Researcher: The target is an endoribonuclease: MSLMSNRNNISSGSEWEAKIGYSRAVRMGQLVSVSGTTASGPDGPVGGNDLGEQTREALRRIEAALTEAGASATDVIRTRMYLTDMSRWEEAGIAHGEVFGEIRPATTILEVSALIAPALLIEIEADAVIGD

The starting minibinder is: SEEEERDRLAEELYERLRAALEAGASAEEAKEIVEYAWYRGLESEQMSRLADLFRQYFPGEELQMPPF

The predicted pose of the binder on its target:
Amino acid sequence: MSLMSNRNNISSGSEWEAKIGYSRAVRMGQLVSVSGTTASGPDGPVGGNDLGEQTREALRRIEAALTEAGASATDVIRTRMYLTDMSRWEEAGIAHGEVFGEIRPATTILEVSALIAPALLIEIEADAVIGD
Amino acid sequence: SEEEERDRLAEELYERLRAALEAGASAEEAKEIVEYAWYRGLESEQMSRLADLFRQYFPGEELQMPPF
């Protein structure tokens, strides 16, 4: 059986998925990878200039994608947070801890020079392994 | 300052959108201005202003968000 026969691409409905070739998340067997996720919205980012609120929204979207893949936050083994302003890392870290405080995935926080749109303060990716 | 430059750009884009709409721009032409603003560093309130103006003329049209 090829690896492709055990694959599920999860969509969030964005037209960009087909245009540039990505999925909200991909499940292959017991592995789930959730694409980099932001707080983007039609009126600017959800949470405005509040990094903590943008983080919470990105994590909410990640949890929704995990659920659609048959996983949950408890299955997450890896998160990466990409910030545009490292001096504000604690705001993002506290919001991350609200979801992952008991789970404690392997986590990276980095500063990047830009995200896809300048009003976005954070992008988060996650990897999960479904145990059962 | 960066704040003054951002505010100046936000006003420029708002005026560009308003003028285009008053001149009879299509939904596609108007969308290009609003969606371009996403990539120019406007704050959420400035983006909301543009989106609200667009919706006054095209209430049934969807604006395309950045990927991710």

Modeller: All structures and changes in binding here are predictions, not measurements.

Researcher: What does Phe68→His do? The binder's terminal ring lies against target Ile20 and Tyr22, while its backbone hydrogen-bonds to Tyr22, Arg24 and Thr38.

Modeller: It is expected to hurt, so the starting design remains the reference. The candidate has no reliable placement; histidine may be too polar for those hydrophobic neighbors.

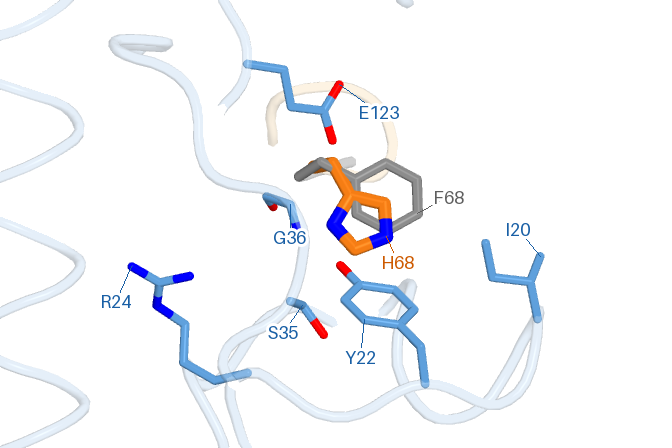
Phe68→His near target Ile20 and Tyr22, with the old side chain gray, the new one orange and target residues blue. Here and below, any dashes link polar atoms that lie close in one sampled model; the text goes by what most predictions agree on, which may be fewer bonds.

Researcher: And Tyr39→Leu, in the second helix? The tyrosine only grazes target Trp16, Ile116, Ala117 and Pro118.

Modeller: That ranks higher and becomes the reference. Leucine settles against target Ile116, perhaps fitting that nonpolar surface more easily. Binder Glu35 gains a hydrogen bond to target Trp16, although the tail loses backbone bonds to target Trp16 and Tyr22.

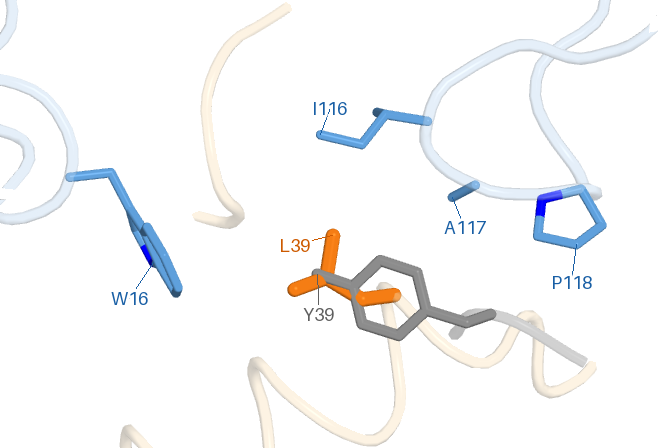
Tyr39→Leu beside target Trp16 and Ile116.

Researcher: Binder Leu63 rests on target Pro42. What about Leu63→Met?

Modeller: It ranks far lower, and its position on the target is uncertain. Both side chains are hydrophobic, so leucine's branched, less flexible shape may matter.

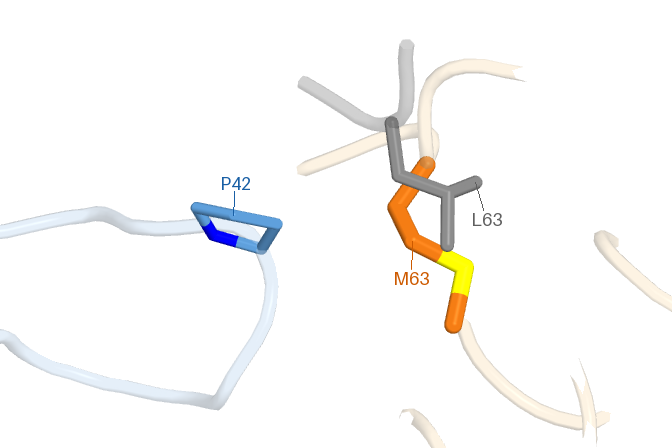
Leu63→Met beside target Pro42.

Researcher: How does Phe68→Asn fare? Here the ring touches target Ile20, Tyr22 and Ile116.

Modeller: It is computed to be strongly unfavorable, with no dependable bound structure. A small polar amide probably cannot replace that hydrophobic contact.

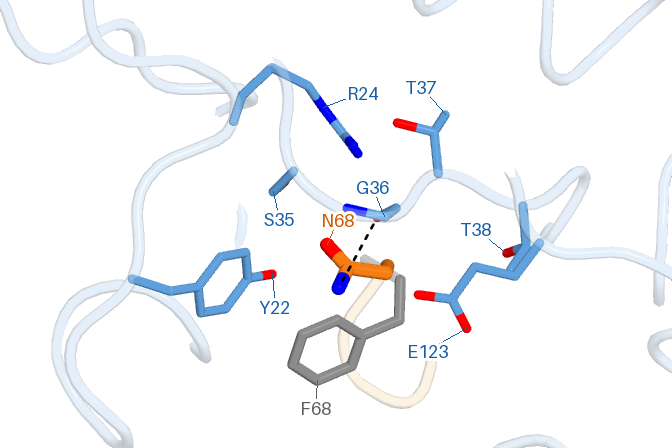
Phe68→Asn near target Tyr22, Arg24 and Thr38.

Researcher: Consider Glu28→Asp + Glu32→Asp + Glu35→Phe + Phe68→Arg. Binder Glu28 lies near target Glu15, Glu32 has no steady partner, Glu35 hydrogen-bonds to target Trp16, and Phe68 covers the hydrophobic patch.

Modeller: By the model, this is much less likely to bind. No clear pose emerges. Placing a charge on that patch could be costly, but the substitutions cannot be separated.

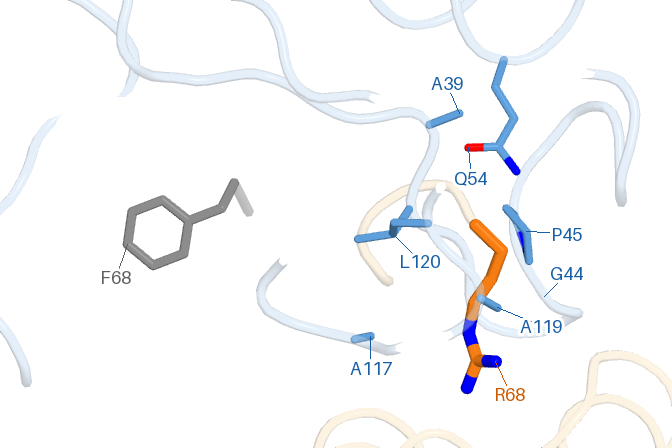
Phe68→Arg, with the candidate overlaid on the earlier pose, near target Pro45 and Leu120.

Researcher: What of Glu28→Tyr + Trp38→Phe + Met47→Leu + Met65→Ser? Glu28 neighbors target Glu15, Trp38 contacts target Pro45, Ala117 and Leu120, and both methionines touch target Pro42.

Modeller: Together they are expected to hurt badly. The new contacts are unresolved; shrinking the tryptophan is one possible cause.

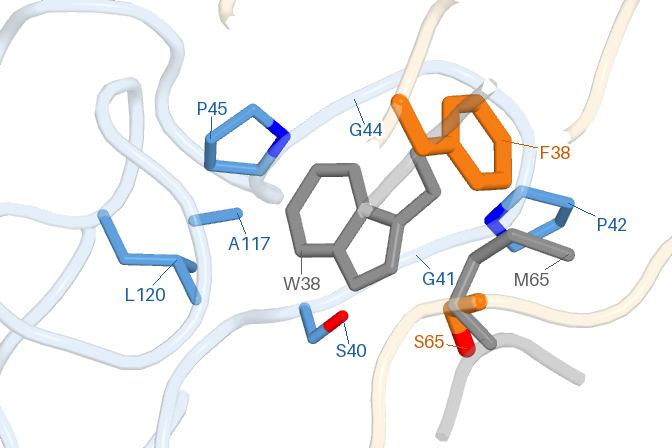
Trp38→Phe + Met65→Ser near target Pro42, Pro45 and Leu120.

Researcher: And Leu39→Gln + Arg55→Ser + Gln64→Arg + Pro66→Tyr? In order, the old residues touch target Ile116, form a salt bridge with Asp43, skim Ser14 and lean on Trp16.

Modeller: The candidate ranks far lower and cannot be placed confidently. Removing both a salt bridge and a hydrophobic contact may contribute.

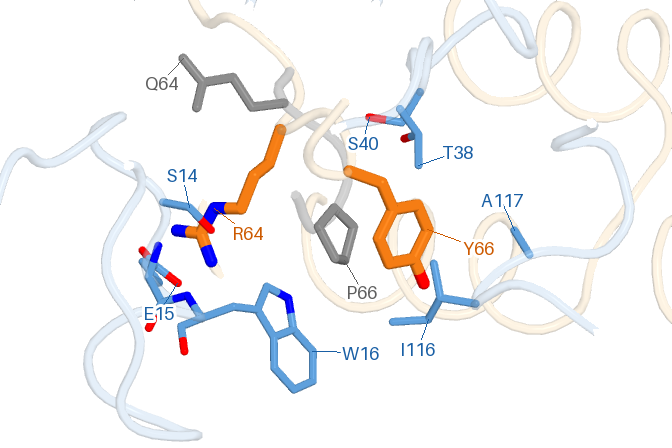
Gln64→Arg + Pro66→Tyr overlaid on the earlier pose, near target Ser14 and Trp16.

Researcher: What about Val34→Leu + Met65→Gly? Val34 has no stable target contact, while Met65 lies against target Gly41 and Pro42.

Modeller: The pair is computed to be favorable, and both enter the reference. Leu34 makes no steady contact and Gly65 only brushes the target, but binder Pro66 and Phe68 gain backbone hydrogen bonds to target Ser40 and Tyr22, respectively. Glycine may let the tail settle, though neither substitution is isolated.

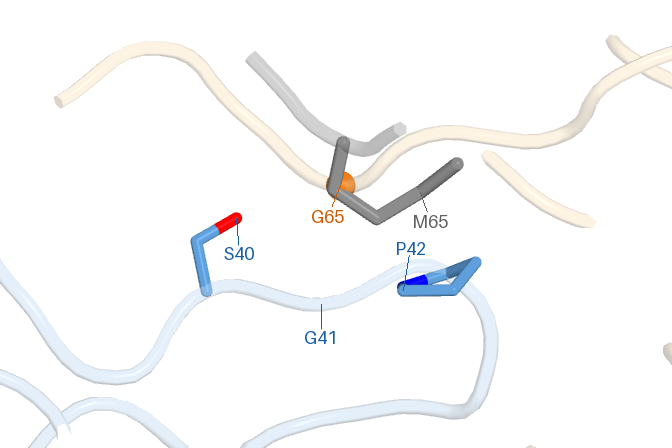
Met65→Gly beside target Ser40, Gly41 and Pro42.

Researcher: How about Met47→Asn + Pro66→Tyr? Met47 now touches target Gly44, and Pro66 meets target Ile116 as well as Ser40.

Modeller: Binding becomes much less likely, by the model, and the arrangement is unclear. Losing methionine's packing or proline's rigidity could be responsible.

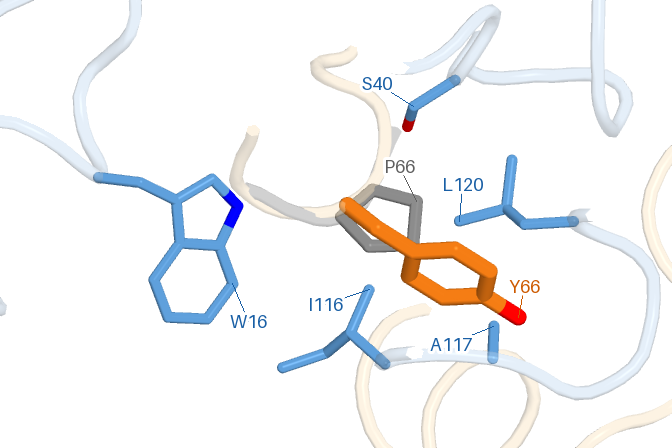
Pro66→Tyr near target Trp16, Ser40 and Ile116.

Researcher: And Arg55→Tyr + Gly65→Val? The arginine pairs with target Asp43; the glycine lightly touches target Trp16 and Ser40 through Pro42.

Modeller: This ranks far lower, without a trustworthy pose. Tyrosine cannot keep the salt bridge, and valine may restrict the tail's backbone.

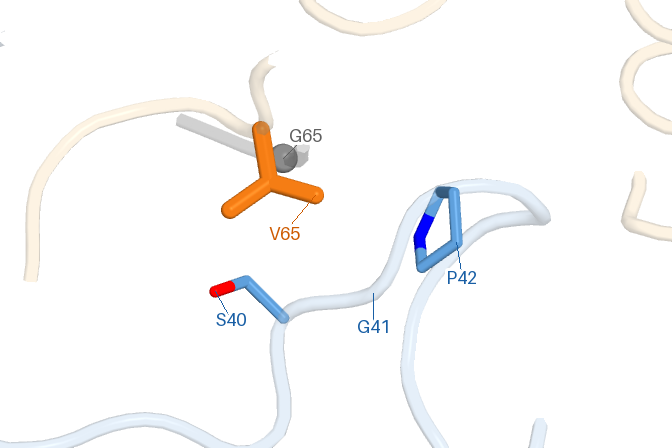
Gly65→Val beside target Ser40, Gly41 and Pro42.

Researcher: Consider Trp38→Met + Ser44→Leu + Ser48→Asn + Pro67→Phe. Trp38 contacts target Pro45, Ala117 and Leu120. The serines hydrogen-bond to the target backbone at Pro45 and Asp43, and Pro67 nestles among target Trp16, Ile20, Tyr22 and Ile116.

Modeller: The set is computed to be very unfavorable. Its geometry is uncertain, but several closely fitted contacts are plausibly disturbed at once.

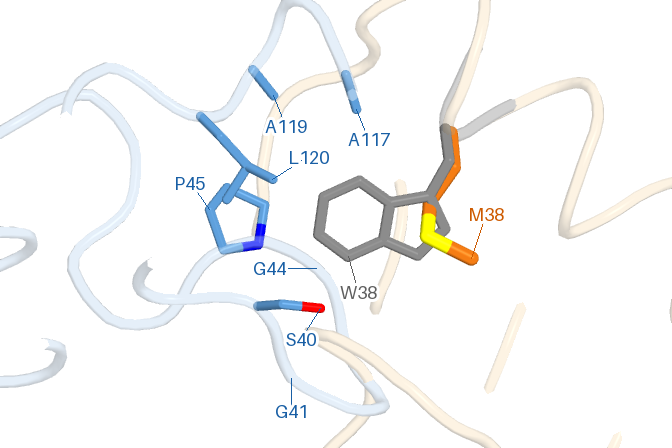
Trp38→Met overlaid on the earlier pose, near target Pro45, Ala117 and Leu120.

Researcher: What of Glu5→Ala + Glu15→Arg + Glu43→Asp + Gln64→Asp? The first two, in the binder's first helix, lack steady target contacts. Glu43 hydrogen-bonds to target Asn49, and Gln64 to target Ser14 and the backbone of target Glu15.

Modeller: They are expected to help, and all join the reference. Asp64 keeps those bonds and packs against target Ser14, despite the like charge of target Glu15. Asp43 loses its bond, and Ala5 and Arg15 gain no steady partners. These contacts do not clearly explain the gain.

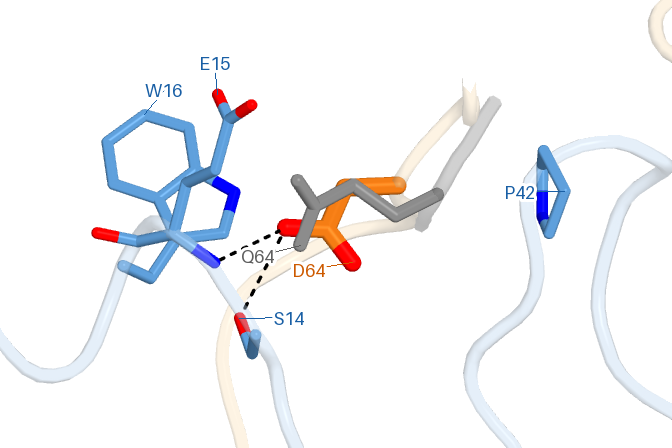
Gln64→Asp beside target Ser14 and Glu15.

Researcher: And Ser44→Asn + Asp64→Ile + Pro67→Tyr + Phe68→Arg? Their target partners include Pro45, Ser14, Trp16 and Tyr22, respectively.

Modeller: That candidate ranks far below the reference, with no settled placement. Losing Asp64's side-chain hydrogen bonding or crowding the hydrophobic patch might contribute.

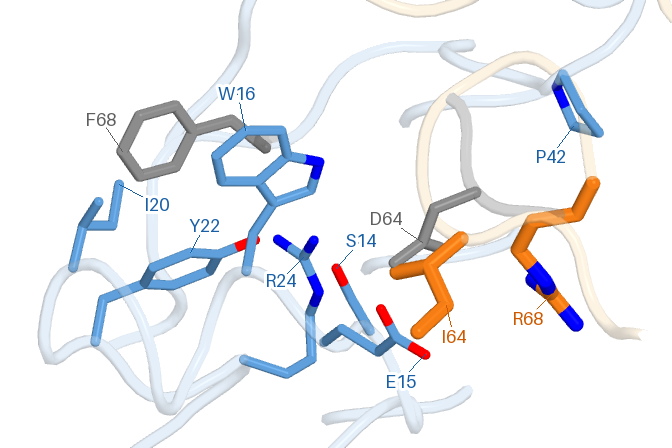
Asp64→Ile + Phe68→Arg overlaid on the earlier pose, near target Ser14 and Tyr22.

Researcher: What does Gln56→Glu do? This third-helix residue has no consistent target contact.

Modeller: It ranks about the same, so the reference keeps glutamine. Glutamate finds no steady partner either, which probably explains the indifference.

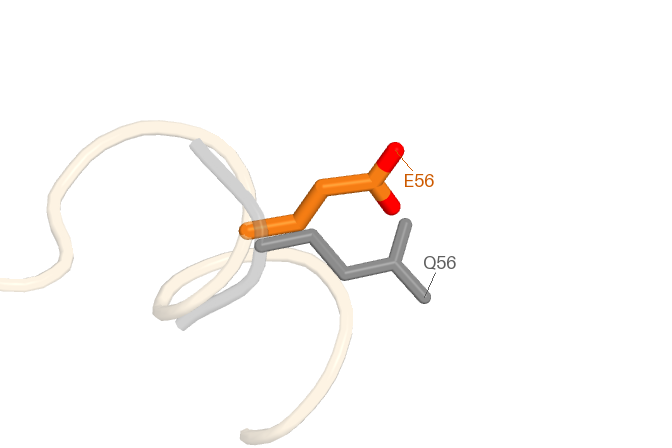
Gln56→Glu, with no target residue close enough to draw.

Researcher: How about Phe68→Leu? The ring currently rests on target Ile20 and Tyr22.

Modeller: It is computed to be roughly neutral and is not carried forward. Leucine retains packing on target Tyr22 and backbone bonding to Thr38, while binder Pro67 picks up target Ile20. An aromatic ring therefore seems dispensable here.

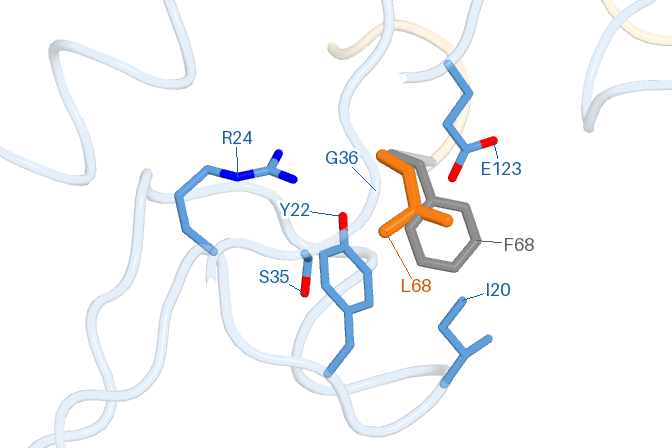
Phe68→Leu near target Ile20, Tyr22 and Arg24.

Researcher: And Met47→Leu + Pro66→His + Pro67→Tyr + Phe68→Trp? Met47 touches target Asp43 and Gly44; the tail residues cover target Leu120, Trp16 and Tyr22, among others.

Modeller: These are expected to hurt greatly. No convincing complex emerges, perhaps because the tail becomes bulkier while losing both rigid prolines.

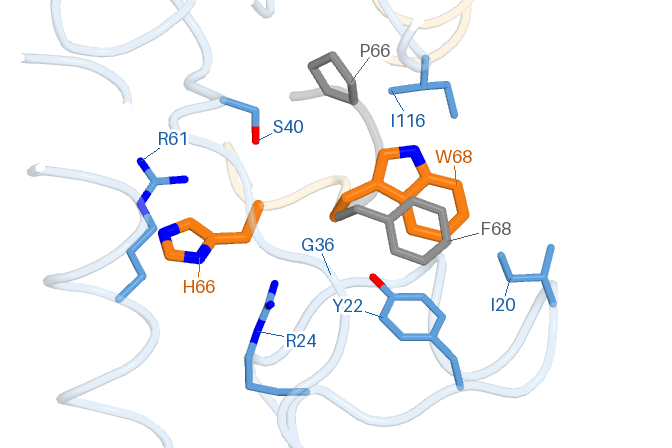
Pro66→His + Phe68→Trp near target Tyr22, Ser40 and Ile116.

Researcher: What about Pro66→Ala + Phe68→Tyr? Pro66 lies against target Ser40, Ala117 and Leu120, and Phe68 against target Ile20 and Tyr22.

Modeller: The pair ranks far lower. Tyr68 preserves the ring's contacts, and binder Glu35 gains a salt bridge to target Lys19, but Ala66 keeps only its backbone bond to target Ser40. Lost proline packing is a plausible cause, though tyrosine's hydroxyl could also matter.

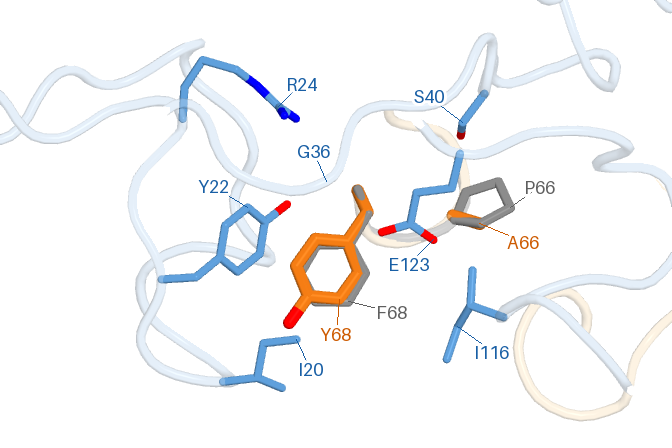
Pro66→Ala + Phe68→Tyr near target Ile20, Tyr22 and Ser40.

Researcher: Which design ranks highest overall?

Modeller: The one carrying Glu5→Ala + Glu15→Arg + Val34→Leu + Tyr39→Leu + Glu43→Asp + Gln64→Asp + Met65→Gly. It ranks far above the start, with a moderately confident predicted interface. Its sequence is: SEEEARDRLAEELYRRLRAALEAGASAEEAKEILEYAWLRGLDSEQMSRLADLFRQYFPGEELDGPPF

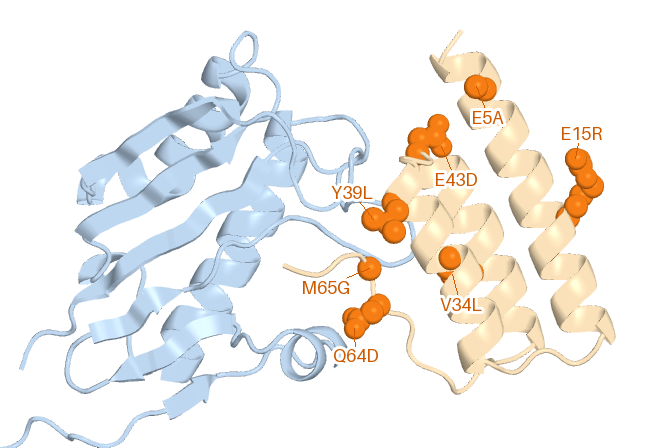
The final complex, with the target pale blue, the binder pale orange and side chains that differ from the start as orange spheres.

Researcher: What does this target want from a binder?

Modeller: The predictions favor a closely fitted, mostly hydrophobic tail: Leu63 on target Pro42, Pro66 on target Ala117 and Leu120, and Pro67 on target Trp16 and Ile116. Position 68 suits phenylalanine or leucine against target Tyr22, with its backbone bonded to target Thr38. Binder Asp64 and Gly65 add hydrogen bonds, though both were favored only in combinations.

On the binder's helices, leucine is preferred to tyrosine at 39. The best design also keeps a large aromatic at 38 against target Trp16 and Ala117, and meets the target's Asp43–Pro45 loop with small hydrogen-bonding serines at 44 and 48, methionine at 47 and a positive charge at 55. Those five were replaced only in groups, so their individual importance is less certain. The predictions argue against histidine or asparagine at 68, methionine at 63, and combinations that put arginine at 68 or replace the tail's prolines.